# Mutations at an antibody interface with bacterial single-stranded DNA-binding protein

The site on bacterial single-stranded DNA-binding protein posed a mixed chemical problem. Its strands carried acidic and other polar side chains beside aliphatic and aromatic ones, so a binder had to cover nonpolar surface while compensating for the water it displaced from polar groups. The binder was an antibody Fv, and each mutant was made from the best design so far. All structures and binding outcomes described here were predicted by computation, and none was measured.

Target sequence: MNTIIITGNLVRDPEIRQLQSGKTVCNFTIANSRKWKNEYGDEQEDVCFIDCKAFGRTAETIGQYLKKGRPVLIDGRITQDKWQDENGNNRSKHVITVGRFEFIGCKDNGGAE

Starting design: VH: QVQLVQSGAEVKKPGSSVKVSCKASGGDLFVDTISWVRQAPGQGLEWMGWILKVVDLTNYAQKFQGRVIITADESSNTAYMELNSLKSEDTAVYYCAKSDLNGEFGSSGRIGNDLQIWGQGTMVTVSS VL: DIVLTQTPLSLPVSLGDQASISCRSSQSLLDSNGNSYLHWYLQKPGQSPKLLIYKASNRDSGVPDRFSGSGSGTDFTLKISRVEAEDLGVYFCSQDGRRYRATFGAGTKLELK

The predicted pose of the binder on its target:
């Protein structure tokens, strides 16, 4: 089981591109906040910036309809991106690979599959 | 490097309102905590509130709750502080200041007020 | 509100002296992760405050290593190992550990004898 469900606001406009295969990829980042109480009972707030990636039709829909500041719900899985940098060093990061998404707020429900 | 440039000095009458602007050059106010702090002549510093626009959060000091409105406009990269029902004791220099929450991927943290970058200050004088 | 009490309120020095400024909090600023949310600022005449130390002991970028912060919980100290002319001004401690209600100490004026 690998499932992540999170809400957040887009930090910037999504980055969309086409791979040589013709497959569409969309990269974006969301900001999630949470409220919690510390050991003294005082309310605190955290923010977390989380990278997301989508493919195919989902990527096209996100790139077409989502923009900076837009609230969304992401239903996906955590995956690991791996690459080599300019010096040949192996690099990795964990991202959310989007399965579905939904608009949050007063908008139409024209969103995810 | 990020700079915060504030609007010019204002003279106001008691009972009126003031709206001070704080424009960032460089950086993106959308992803940073922007705080407002004032300093009455010859006095210390007094925190008024903060905004974090990317998650639509604001927080106000209890003393100013109901009188202060802090907003931000992402398209102009400008934050605003509006203080209503002005009194003579509201005469002060008003500062905007920012903390880096850093919009870089994978970062997270507590929203705080370790204020790294400050505007030049805006003198607001309230007199009849 | 959390009260920060700075001592002394005025600190006359000669250039090259060591200076020490105290800040005491009415309540603990320590969280469960070991962070104390106490910060130090310097305000030179006619200028905006500038951050020196964050979270009790971390120097901000570009701050000379003659500045050091120490302490935890309720008692904090800022030390200047060798005072230079550019260090003169008013030093404020501040906290933001409780209820998002930042508060400031009254300030300590570092001035020449």
């Amino acid at each position: 089981m690998n499932t992540i469900i999170i809400t957040g606001n887009l930090v910037r406009d999504p980055e969309i591109r086409q791979l040589q295969s013709g497959k569409t990829v969309c990269n974006f980042t969301i900001a999630n906040s949470r409220k919690w109480k510390n050991e003294y009972g005082d309310e605190q707030e955290d923010v977390c910036f989380i990278d997301c990636k989508a493919f195919g039709r989902t990527a096209e829909t996100i790139g077409q309809y989502l923009k900076k500041g837009r609230p969304v719900l992401i239903d996906g899985r955590i995956t690991q991106d791996k690459w080599q940098d300019e010096n040949g060093n192996n690099r990795s990061k964990h991202v959310i690979t989007v399965g579905r998404f939904e608009f949050i707020g007063c908008k139409d429900n024209g969103g995810a599959e | 490097q990020v700079q915060l440039v504030q609007s010019g000095a204002e003279v106001k009458k008691p009972g009126s309102s003031v709206k001070v602007s704080c424009k960032a050059s460089g950086g993106d106010l959308f992803v940073d905590t922007i705080s407002w702090v004032r300093q009455a002549p010859g006095q210390g510093l007094e925190w008024m509130g903060w905004i974090l626009k990317v998650v639509d959060l604001t927080n106000y000091a209890q003393k100013f709750q109901g009188r202060v409105i802090i907003t931000a406009d992402e398209s102009s990269n400008t934050a605003y502080m509006e203080l209503n029902s002005l009194k003579s004791e509201d005469t002060a220099v008003y500062y905007c200041a920012k903390s880096d929450l850093n919009g870089e991927f994978g970062s997270s943290g507590r929203i705080g007020n370790d204020l790294q970058i400050w505007g030049q200050g805006t003198m607001v004088t309230v007199s009849s | 509100d959390i009260v920060l009490t700075q001592t002394p309120l005025s600190l006359p020095v000669s250039l090259g002296d060591q200076a020490s400024i105290s800040c005491r909090s009415s309540q603990s600023l320590l969280d469960s992760n070991g962070n104390s949310y106490l910060h130090w600022y310097l305000q030179k005449p006619g200028q905006s405050p500038k951050l020196l130390i964050y979270k009790a002991s971390n120097r901000d970028s570009g701050v000379p290593d003659r500045f050091s912060g120490s302490g935890s919980g309720t008692d904090f100290t800022l030390k200047i190992s060798r005072v230079e002319a550019e260090d003169l001004g008013v030093y404020f401690c501040s906290q933001d550990g409780r209820r998002y209600r930042a508060t400031f100490g009254a300030g300590t004026k570092l001035e020449l004898k």

Binder residues are labelled heavy or light, and numbering is sequential along each chain. In the starting model, CDR-H3 formed backbone hydrogen bonds along the target strand bearing Glu45, Val47 and Phe49. CDR-H2 lay against target Val11, Ala31 and Ser33, among others, while the light chain met the stretch from target Tyr40 to Glu45.

## Heavy Ser107Asn + heavy Arg110Gly

With heavy Ser107Asn + heavy Arg110Gly in the binder, affinity was predicted to fall sharply. In CDR-H3, the serine had made a backbone hydrogen bond with target Phe49, and the arginine had hydrogen-bonded to target Gln44. The mutant could not be placed reliably. Glycine may have loosened the loop as well as removing a polar side chain, but the two effects were not separated. The starting design was kept.

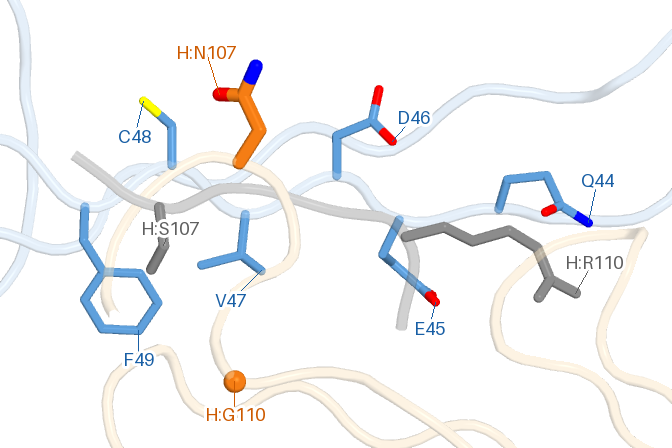
Heavy Ser107Asn + heavy Arg110Gly beside target Gln44 through Phe49, with old side chains in gray, new ones in orange and target residues in blue. Each close-up shows one of several predicted models, with close polar atoms joined by dashes; some don't hold up in repeat predictions, and the text doesn't count them.

## Heavy Val54Phe + heavy Val55Ile

Following heavy Val54Phe + heavy Val55Ile, predicted binding was greatly reduced. In CDR-H2, heavy Val54 had rested on target Val11 and Ala31 and bonded through its backbone to target Asn9, while heavy Val55 had covered target Ala31 and Ser33. No dependable pose emerged. The larger side chains may have overfilled this patch, and both were discarded.

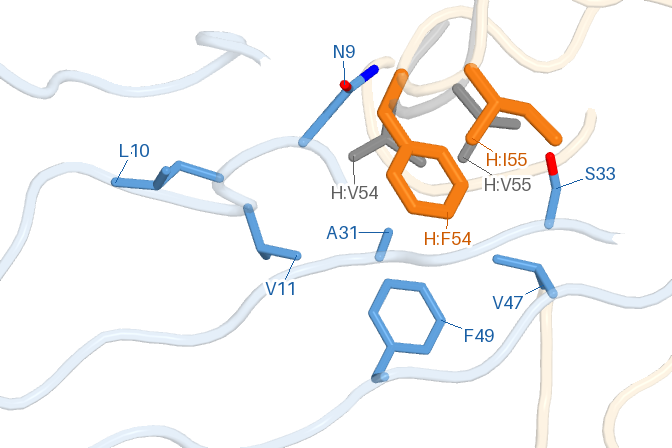
Heavy Val54Phe + heavy Val55Ile, laid onto the earlier pose, near target Asn9, Val11, Ala31 and Ser33.

## Heavy Asp28Tyr + light Gly97Val

Heavy Asp28Tyr + light Gly97Val yielded a binder expected to grip the target less firmly than the starting design. The CDR-H1 aspartate had formed a salt bridge with target Lys68, and the CDR-L3 glycine a backbone hydrogen bond to target Gln44. Tyrosine lacks the charge and valine restricts the backbone, but the mutant's placement was too uncertain to implicate either. Neither was kept.

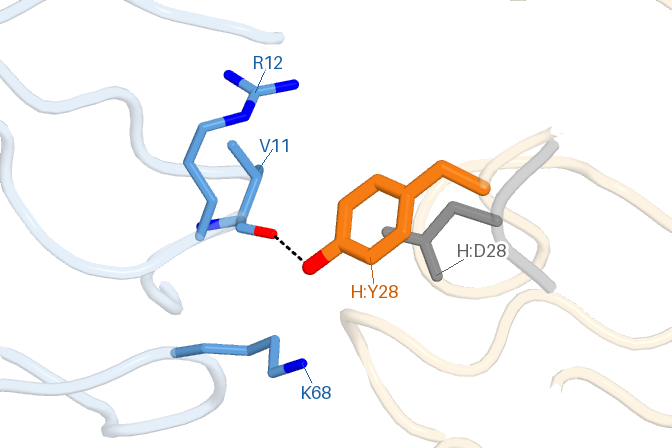
Heavy Asp28Tyr with target Val11, Arg12 and Lys68.

## Heavy Gly109Asp

For heavy Gly109Asp, the computed effect on binding was strongly unfavorable. This CDR-H3 glycine had paired its backbone with that of target Val47, and the mutant had no trustworthy pose. A side chain plausibly hindered that close approach, perhaps more so when it brought negative charge toward an acidic strand. Glycine was retained.

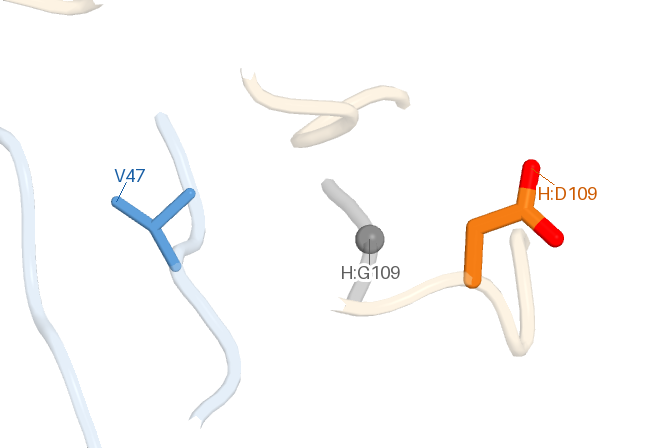
Heavy Gly109Asp, laid onto the earlier pose, beside target Val47.

## Light Arg98Lys

The light Arg98Lys mutant's predicted binding fell far short of the best design so far. The CDR-L3 arginine had lain against target Tyr40 and Asp42 and formed a salt bridge with the latter. The lysine's contacts could not be assigned with confidence. Because the charge was conserved, the result suggested a need for arginine's flat guanidinium group, which can both stack and donate several hydrogen bonds. Arginine stayed.

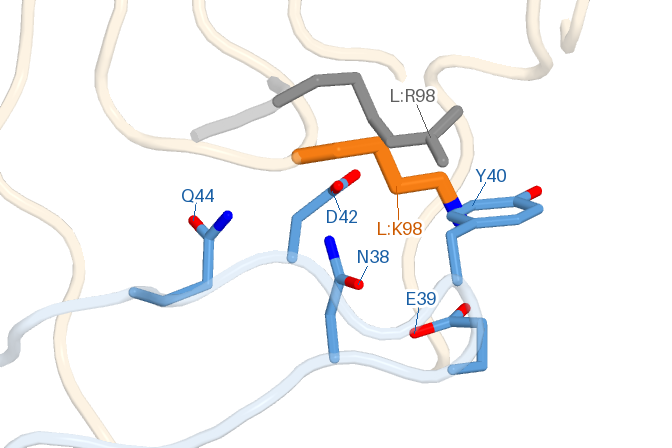
Light Arg98Lys, laid onto the earlier pose, near target Tyr40, Asp42 and Gln44.

## Heavy Val54Thr

Taken on its own, heavy Val54Thr appeared to disfavor modelled binding strongly. Threonine is nearly the shape of valine, but it introduced a hydroxyl at a position that had contacted nonpolar target Val11 and Ala31. No reliable complex was obtained, and the mutation was dropped. Together with the earlier phenylalanine mutant, this suggested a position suited to a compact, nonpolar side chain.

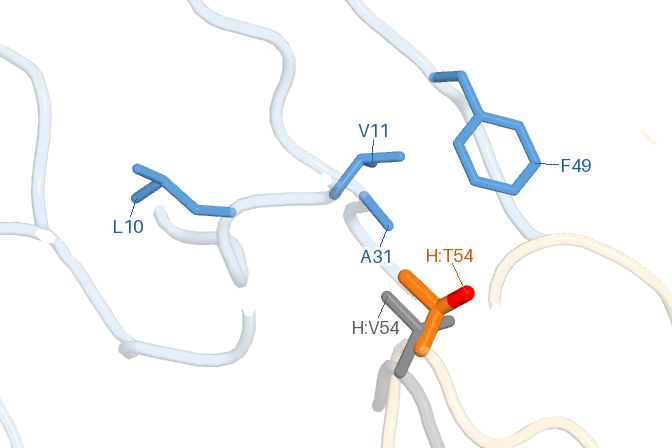
Heavy Val54Thr with target Leu10, Val11, Ala31 and Phe49.

## Heavy Gly103Tyr

With heavy Gly103Tyr in the binder, affinity was predicted to fall. The CDR-H3 glycine had only grazed target Arg12 and Phe49, whereas tyrosine packed against Phe49. However, the backbone hydrogen bonds from heavy Val54 to target Asn9 and from heavy Gly106 to target Phe49 disappeared, as did the contact of heavy Leu101 with target Val47. Accommodating the ring apparently cost more than it returned, and it was not kept.

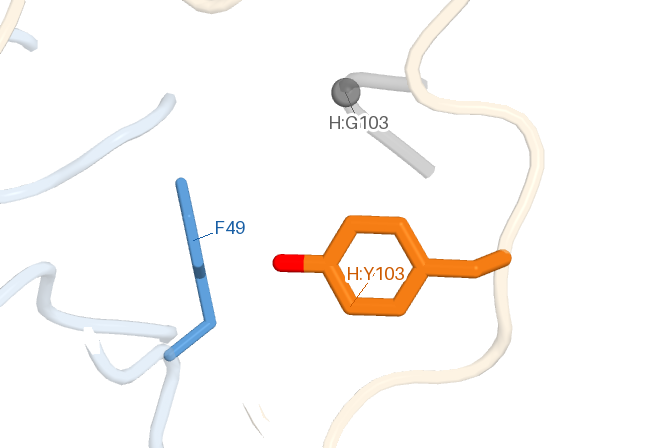
Heavy Gly103Tyr beside target Phe49, with the old binder laid onto the new pose.

## Heavy Ser108Glu + heavy Gly109Leu

Following heavy Ser108Glu + heavy Gly109Leu, computed binding was reduced. The serine had sat against target Cys48, next to the glycine's backbone bond with target Val47. The mutant's position remained uncertain. Bulk at heavy position 109 may again have obstructed strand pairing, although the glutamate's charge could also have contributed. The pair was set aside.

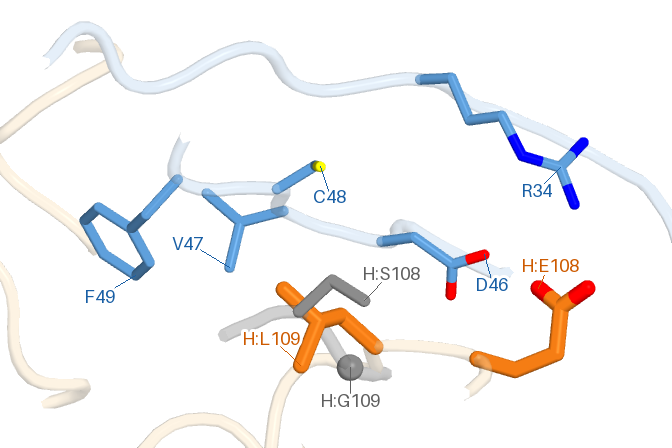
Heavy Ser108Glu + heavy Gly109Leu, laid onto the earlier pose, near target Arg34 and Asp46 through Phe49.

## Heavy Gly109Val + light Ser32Gly

Heavy Gly109Val + light Ser32Gly gave a binder predicted to hold the target less firmly. The pose changed, and the valine contacted target Thr29 and Phe49 in place of the glycine's backbone bond with target Val47. In CDR-L1, the serine had only brushed target Glu39, and its replacement made no consistent contact. The result again fitted a preference for glycine at heavy position 109, and the starting design remained in place.

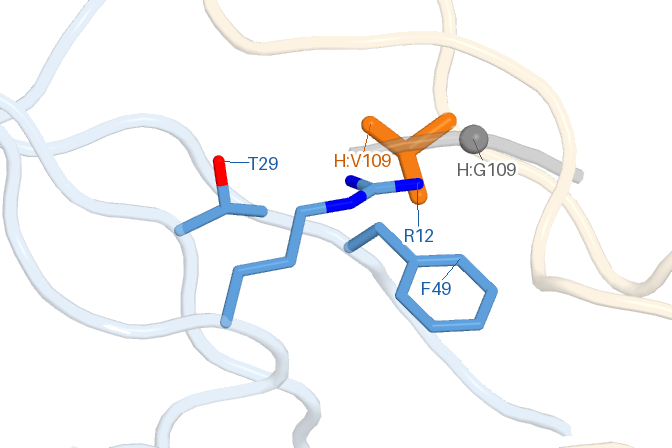
Heavy Gly109Val near target Arg12, Thr29 and Phe49, with the old binder laid onto the new pose.

## Heavy Phe105Ser

For heavy Phe105Ser, the computed effect on binding was favorable. The CDR-H3 phenylalanine had pressed a nonpolar ring against target Asp51. Serine stayed in contact and added hydrogen bonds to both the side chain and the backbone of that aspartate, while heavy Val54 gained contact with target Phe49. A small hydroxyl probably suited the carboxylate better because it could replace bonds to displaced water. This mutant became the best design so far.

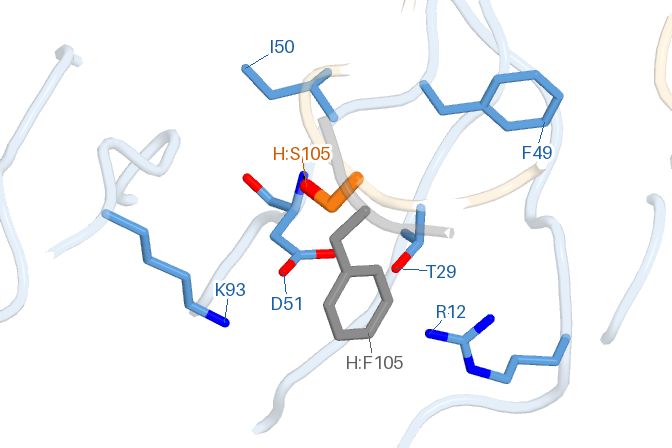
Heavy Phe105Ser with target Phe49, Ile50, Asp51 and Lys93.

## Heavy Ser108Pro + light Tyr100Gln

The heavy Ser108Pro + light Tyr100Gln mutant roughly paralleled the best design so far in predicted binding. Proline gave up the serine's contact with target Cys48. The CDR-L3 tyrosine no longer had a steady partner, whereas glutamine touched target Gln44 and Glu45 and hydrogen-bonded to the Glu45 backbone.

Elsewhere, heavy Val55 and Ile111 gained contact with target Val47, and light Arg99 formed a salt bridge with target Asp42. Heavy Ser107 and Ile111 lost their backbone bonds to the target strand, and heavy Val54 left target Phe49. Gains and losses seemed to cancel, and the pair was not adopted.

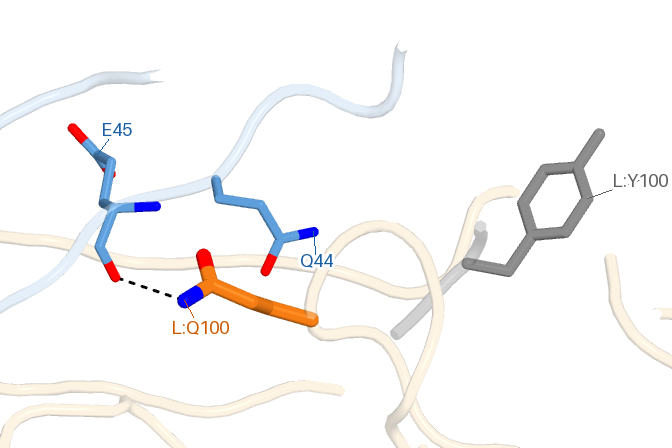
Light Tyr100Gln beside target Gln44 and Glu45, with the old binder laid onto the new pose.

## Heavy Leu52Tyr + heavy Ile111Tyr

Taken as a pair, heavy Leu52Tyr + heavy Ile111Tyr appeared to disfavor modelled binding strongly. The CDR-H2 leucine had covered target Val47, and the CDR-H3 isoleucine had both contacted target Glu45 and paired with its backbone. No convincing pose was found. One or both rings may have been too large to fit beside the strand, and the aliphatic residues were retained.

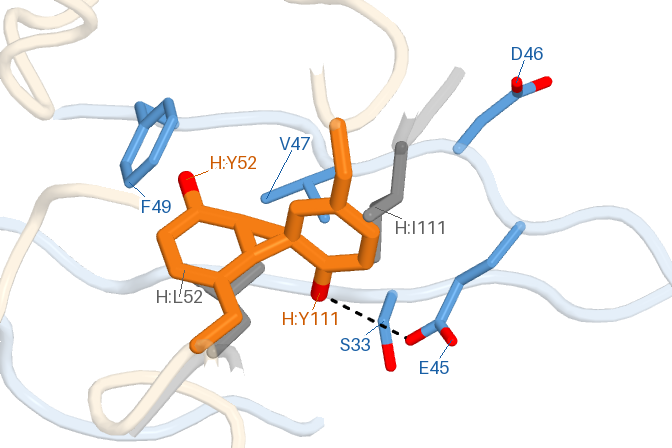
Heavy Leu52Tyr + heavy Ile111Tyr with target Ser33, Glu45, Asp46 and Val47.

## Heavy Asn102Val

With heavy Asn102Val in the binder, affinity was expected to fall. The CDR-H3 asparagine had made no lasting contact, while valine reached target Phe49. Heavy Ile111 also gained contact with target Val47, and light Arg99 a salt bridge with target Asp42. These added contacts did not explain the decline. Asparagine was kept.

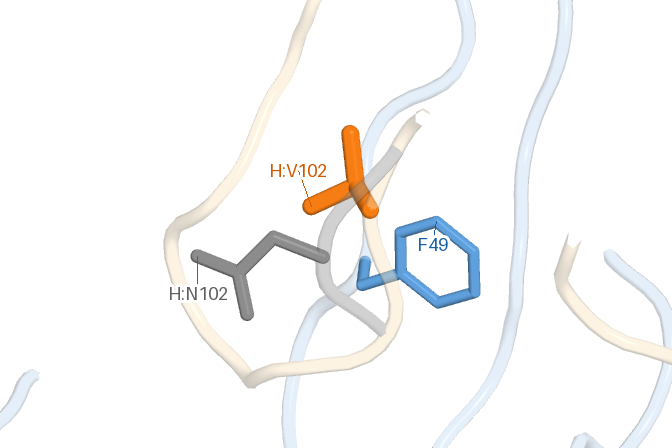
Heavy Asn102Val beside target Phe49.

## Heavy Val55Leu + heavy Ser107Val

Following heavy Val55Leu + heavy Ser107Val, predicted binding was essentially unaltered. The longer leucine preserved contact with target Ala31 and Ser33 and extended to target Asn9 and Asn32. Heavy Val107 maintained the backbone bond with target Phe49, which therefore did not require serine. Heavy Val54 lost its contact with target Phe49, possibly offsetting any gain. The pair was not carried forward.

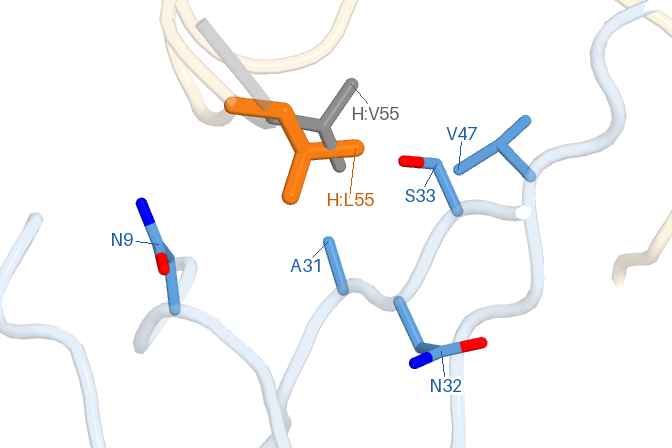
Heavy Val55Leu with target Asn9, Ala31, Asn32 and Ser33.

## Heavy Ser105Pro + heavy Ser107Val

Heavy Ser105Pro + heavy Ser107Val yielded a binder predicted to grip far less firmly than the best design so far. Proline still touched target Asp51 but, having neither a hydroxyl nor an amide hydrogen, lost the hydrogen bonds to it. Heavy Val107 only skimmed the strand, without the backbone bond to target Phe49. Heavy Val31 gained contact with target Val11, and heavy Val54 lost target Phe49. Since heavy Val107 had been tolerated earlier, the proline or the combination was the likelier cause. Both serines stayed.

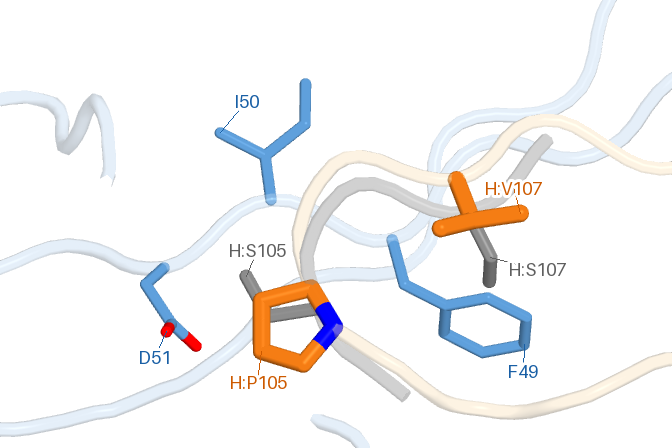
Heavy Ser105Pro + heavy Ser107Val with target Phe49, Ile50 and Asp51.

## Heavy Val55Leu + light Arg99Gly

For heavy Val55Leu + light Arg99Gly, the computed effect on binding was strongly favorable. Leucine again reached target Asn9 as well as Ala31 and Ser33. In CDR-L3, the arginine had contacted target Asp42 and bonded to it through the backbone, whereas the glycine backbone bonded to target Gln44. Heavy Arg110 gained packing against target Trp36 and Gln44, and heavy Val31 against target Val11. The salt bridge from heavy Asp28 to target Lys68 was lost, along with contacts from heavy Val54 to target Phe49 and heavy Leu101 to target Val47.

Glycine may have let the neighboring loops settle more closely, since the leucine had brought no net gain in its earlier pairing, but neither mutation was tested alone. Both were carried forward.

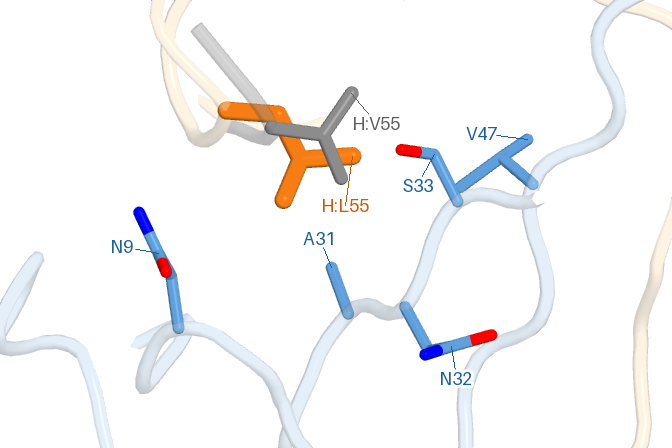
Heavy Val55Leu with target Asn9, Ala31, Ser33 and Val47.

## Light Tyr100Phe

The light Tyr100Phe mutant's predicted binding was about level with the best design so far. Either ring made only glancing contact with target Glu43, so the hydroxyl probably contributed little. Tyrosine was retained.

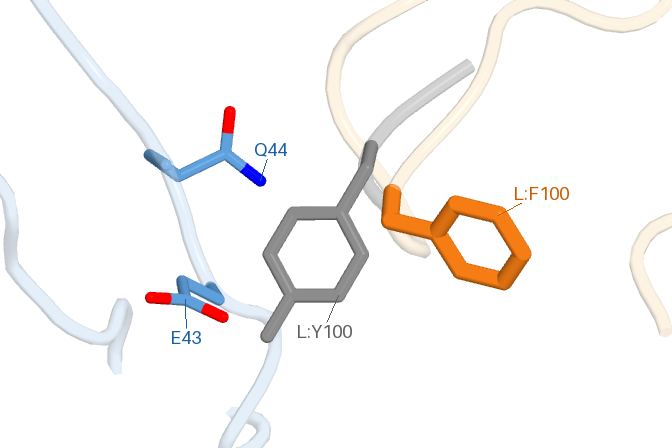
Light Tyr100Phe beside target Glu43 and Gln44.

## The final design and the target's preferences

The best design overall carried heavy Val55Leu + heavy Phe105Ser + light Arg99Gly. It was predicted to bind far better than the starting design, with a confidently modelled interface.

Final design: VH: QVQLVQSGAEVKKPGSSVKVSCKASGGDLFVDTISWVRQAPGQGLEWMGWILKVLDLTNYAQKFQGRVIITADESSNTAYMELNSLKSEDTAVYYCAKSDLNGESGSSGRIGNDLQIWGQGTMVTVSS VL: DIVLTQTPLSLPVSLGDQASISCRSSQSLLDSNGNSYLHWYLQKPGQSPKLLIYKASNRDSGVPDRFSGSGSGTDFTLKISRVEAEDLGVYFCSQDGRGYRATFGAGTKLELK

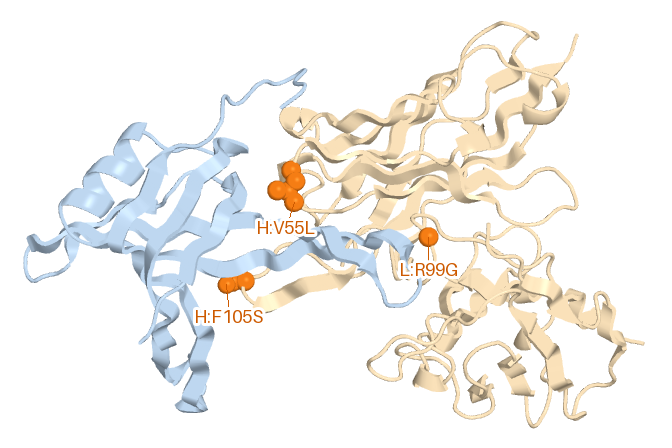
The whole final complex, with the target in pale blue, the binder in pale orange and side chains that differ from the start as orange spheres.

The predictions favored a CDR-H3 that paired with the target strand, using the backbones of heavy Gly106 and Ser107 at target Phe49, heavy Gly109 at target Val47 and heavy Ile111 at target Glu45. Beside it, they favored aliphatic side chains: compact heavy Val54 over target Val11 and Ala31, heavy Leu52 on target Val47, and heavy Leu55 reaching target Asn9, the last in combination with light Gly99.

The acidic residues were best matched by particular polar partners, namely a small hydrogen-bond donor at heavy position 105 for target Asp51 and arginine at light position 98 for target Asp42 and nearby Tyr40. Heavy Arg110 also bridged to target Asp46 in the final model.

The predictions argued against a side chain at heavy position 109, polarity at heavy position 54 and lysine at light position 98. Mutants that brought aromatic rings to heavy positions 52, 54, 103 or 111, or proline to heavy position 105, also fared worse, although of these only position 103 was changed alone. Added packing was not enough to improve predicted binding when it came at the expense of backbone pairing.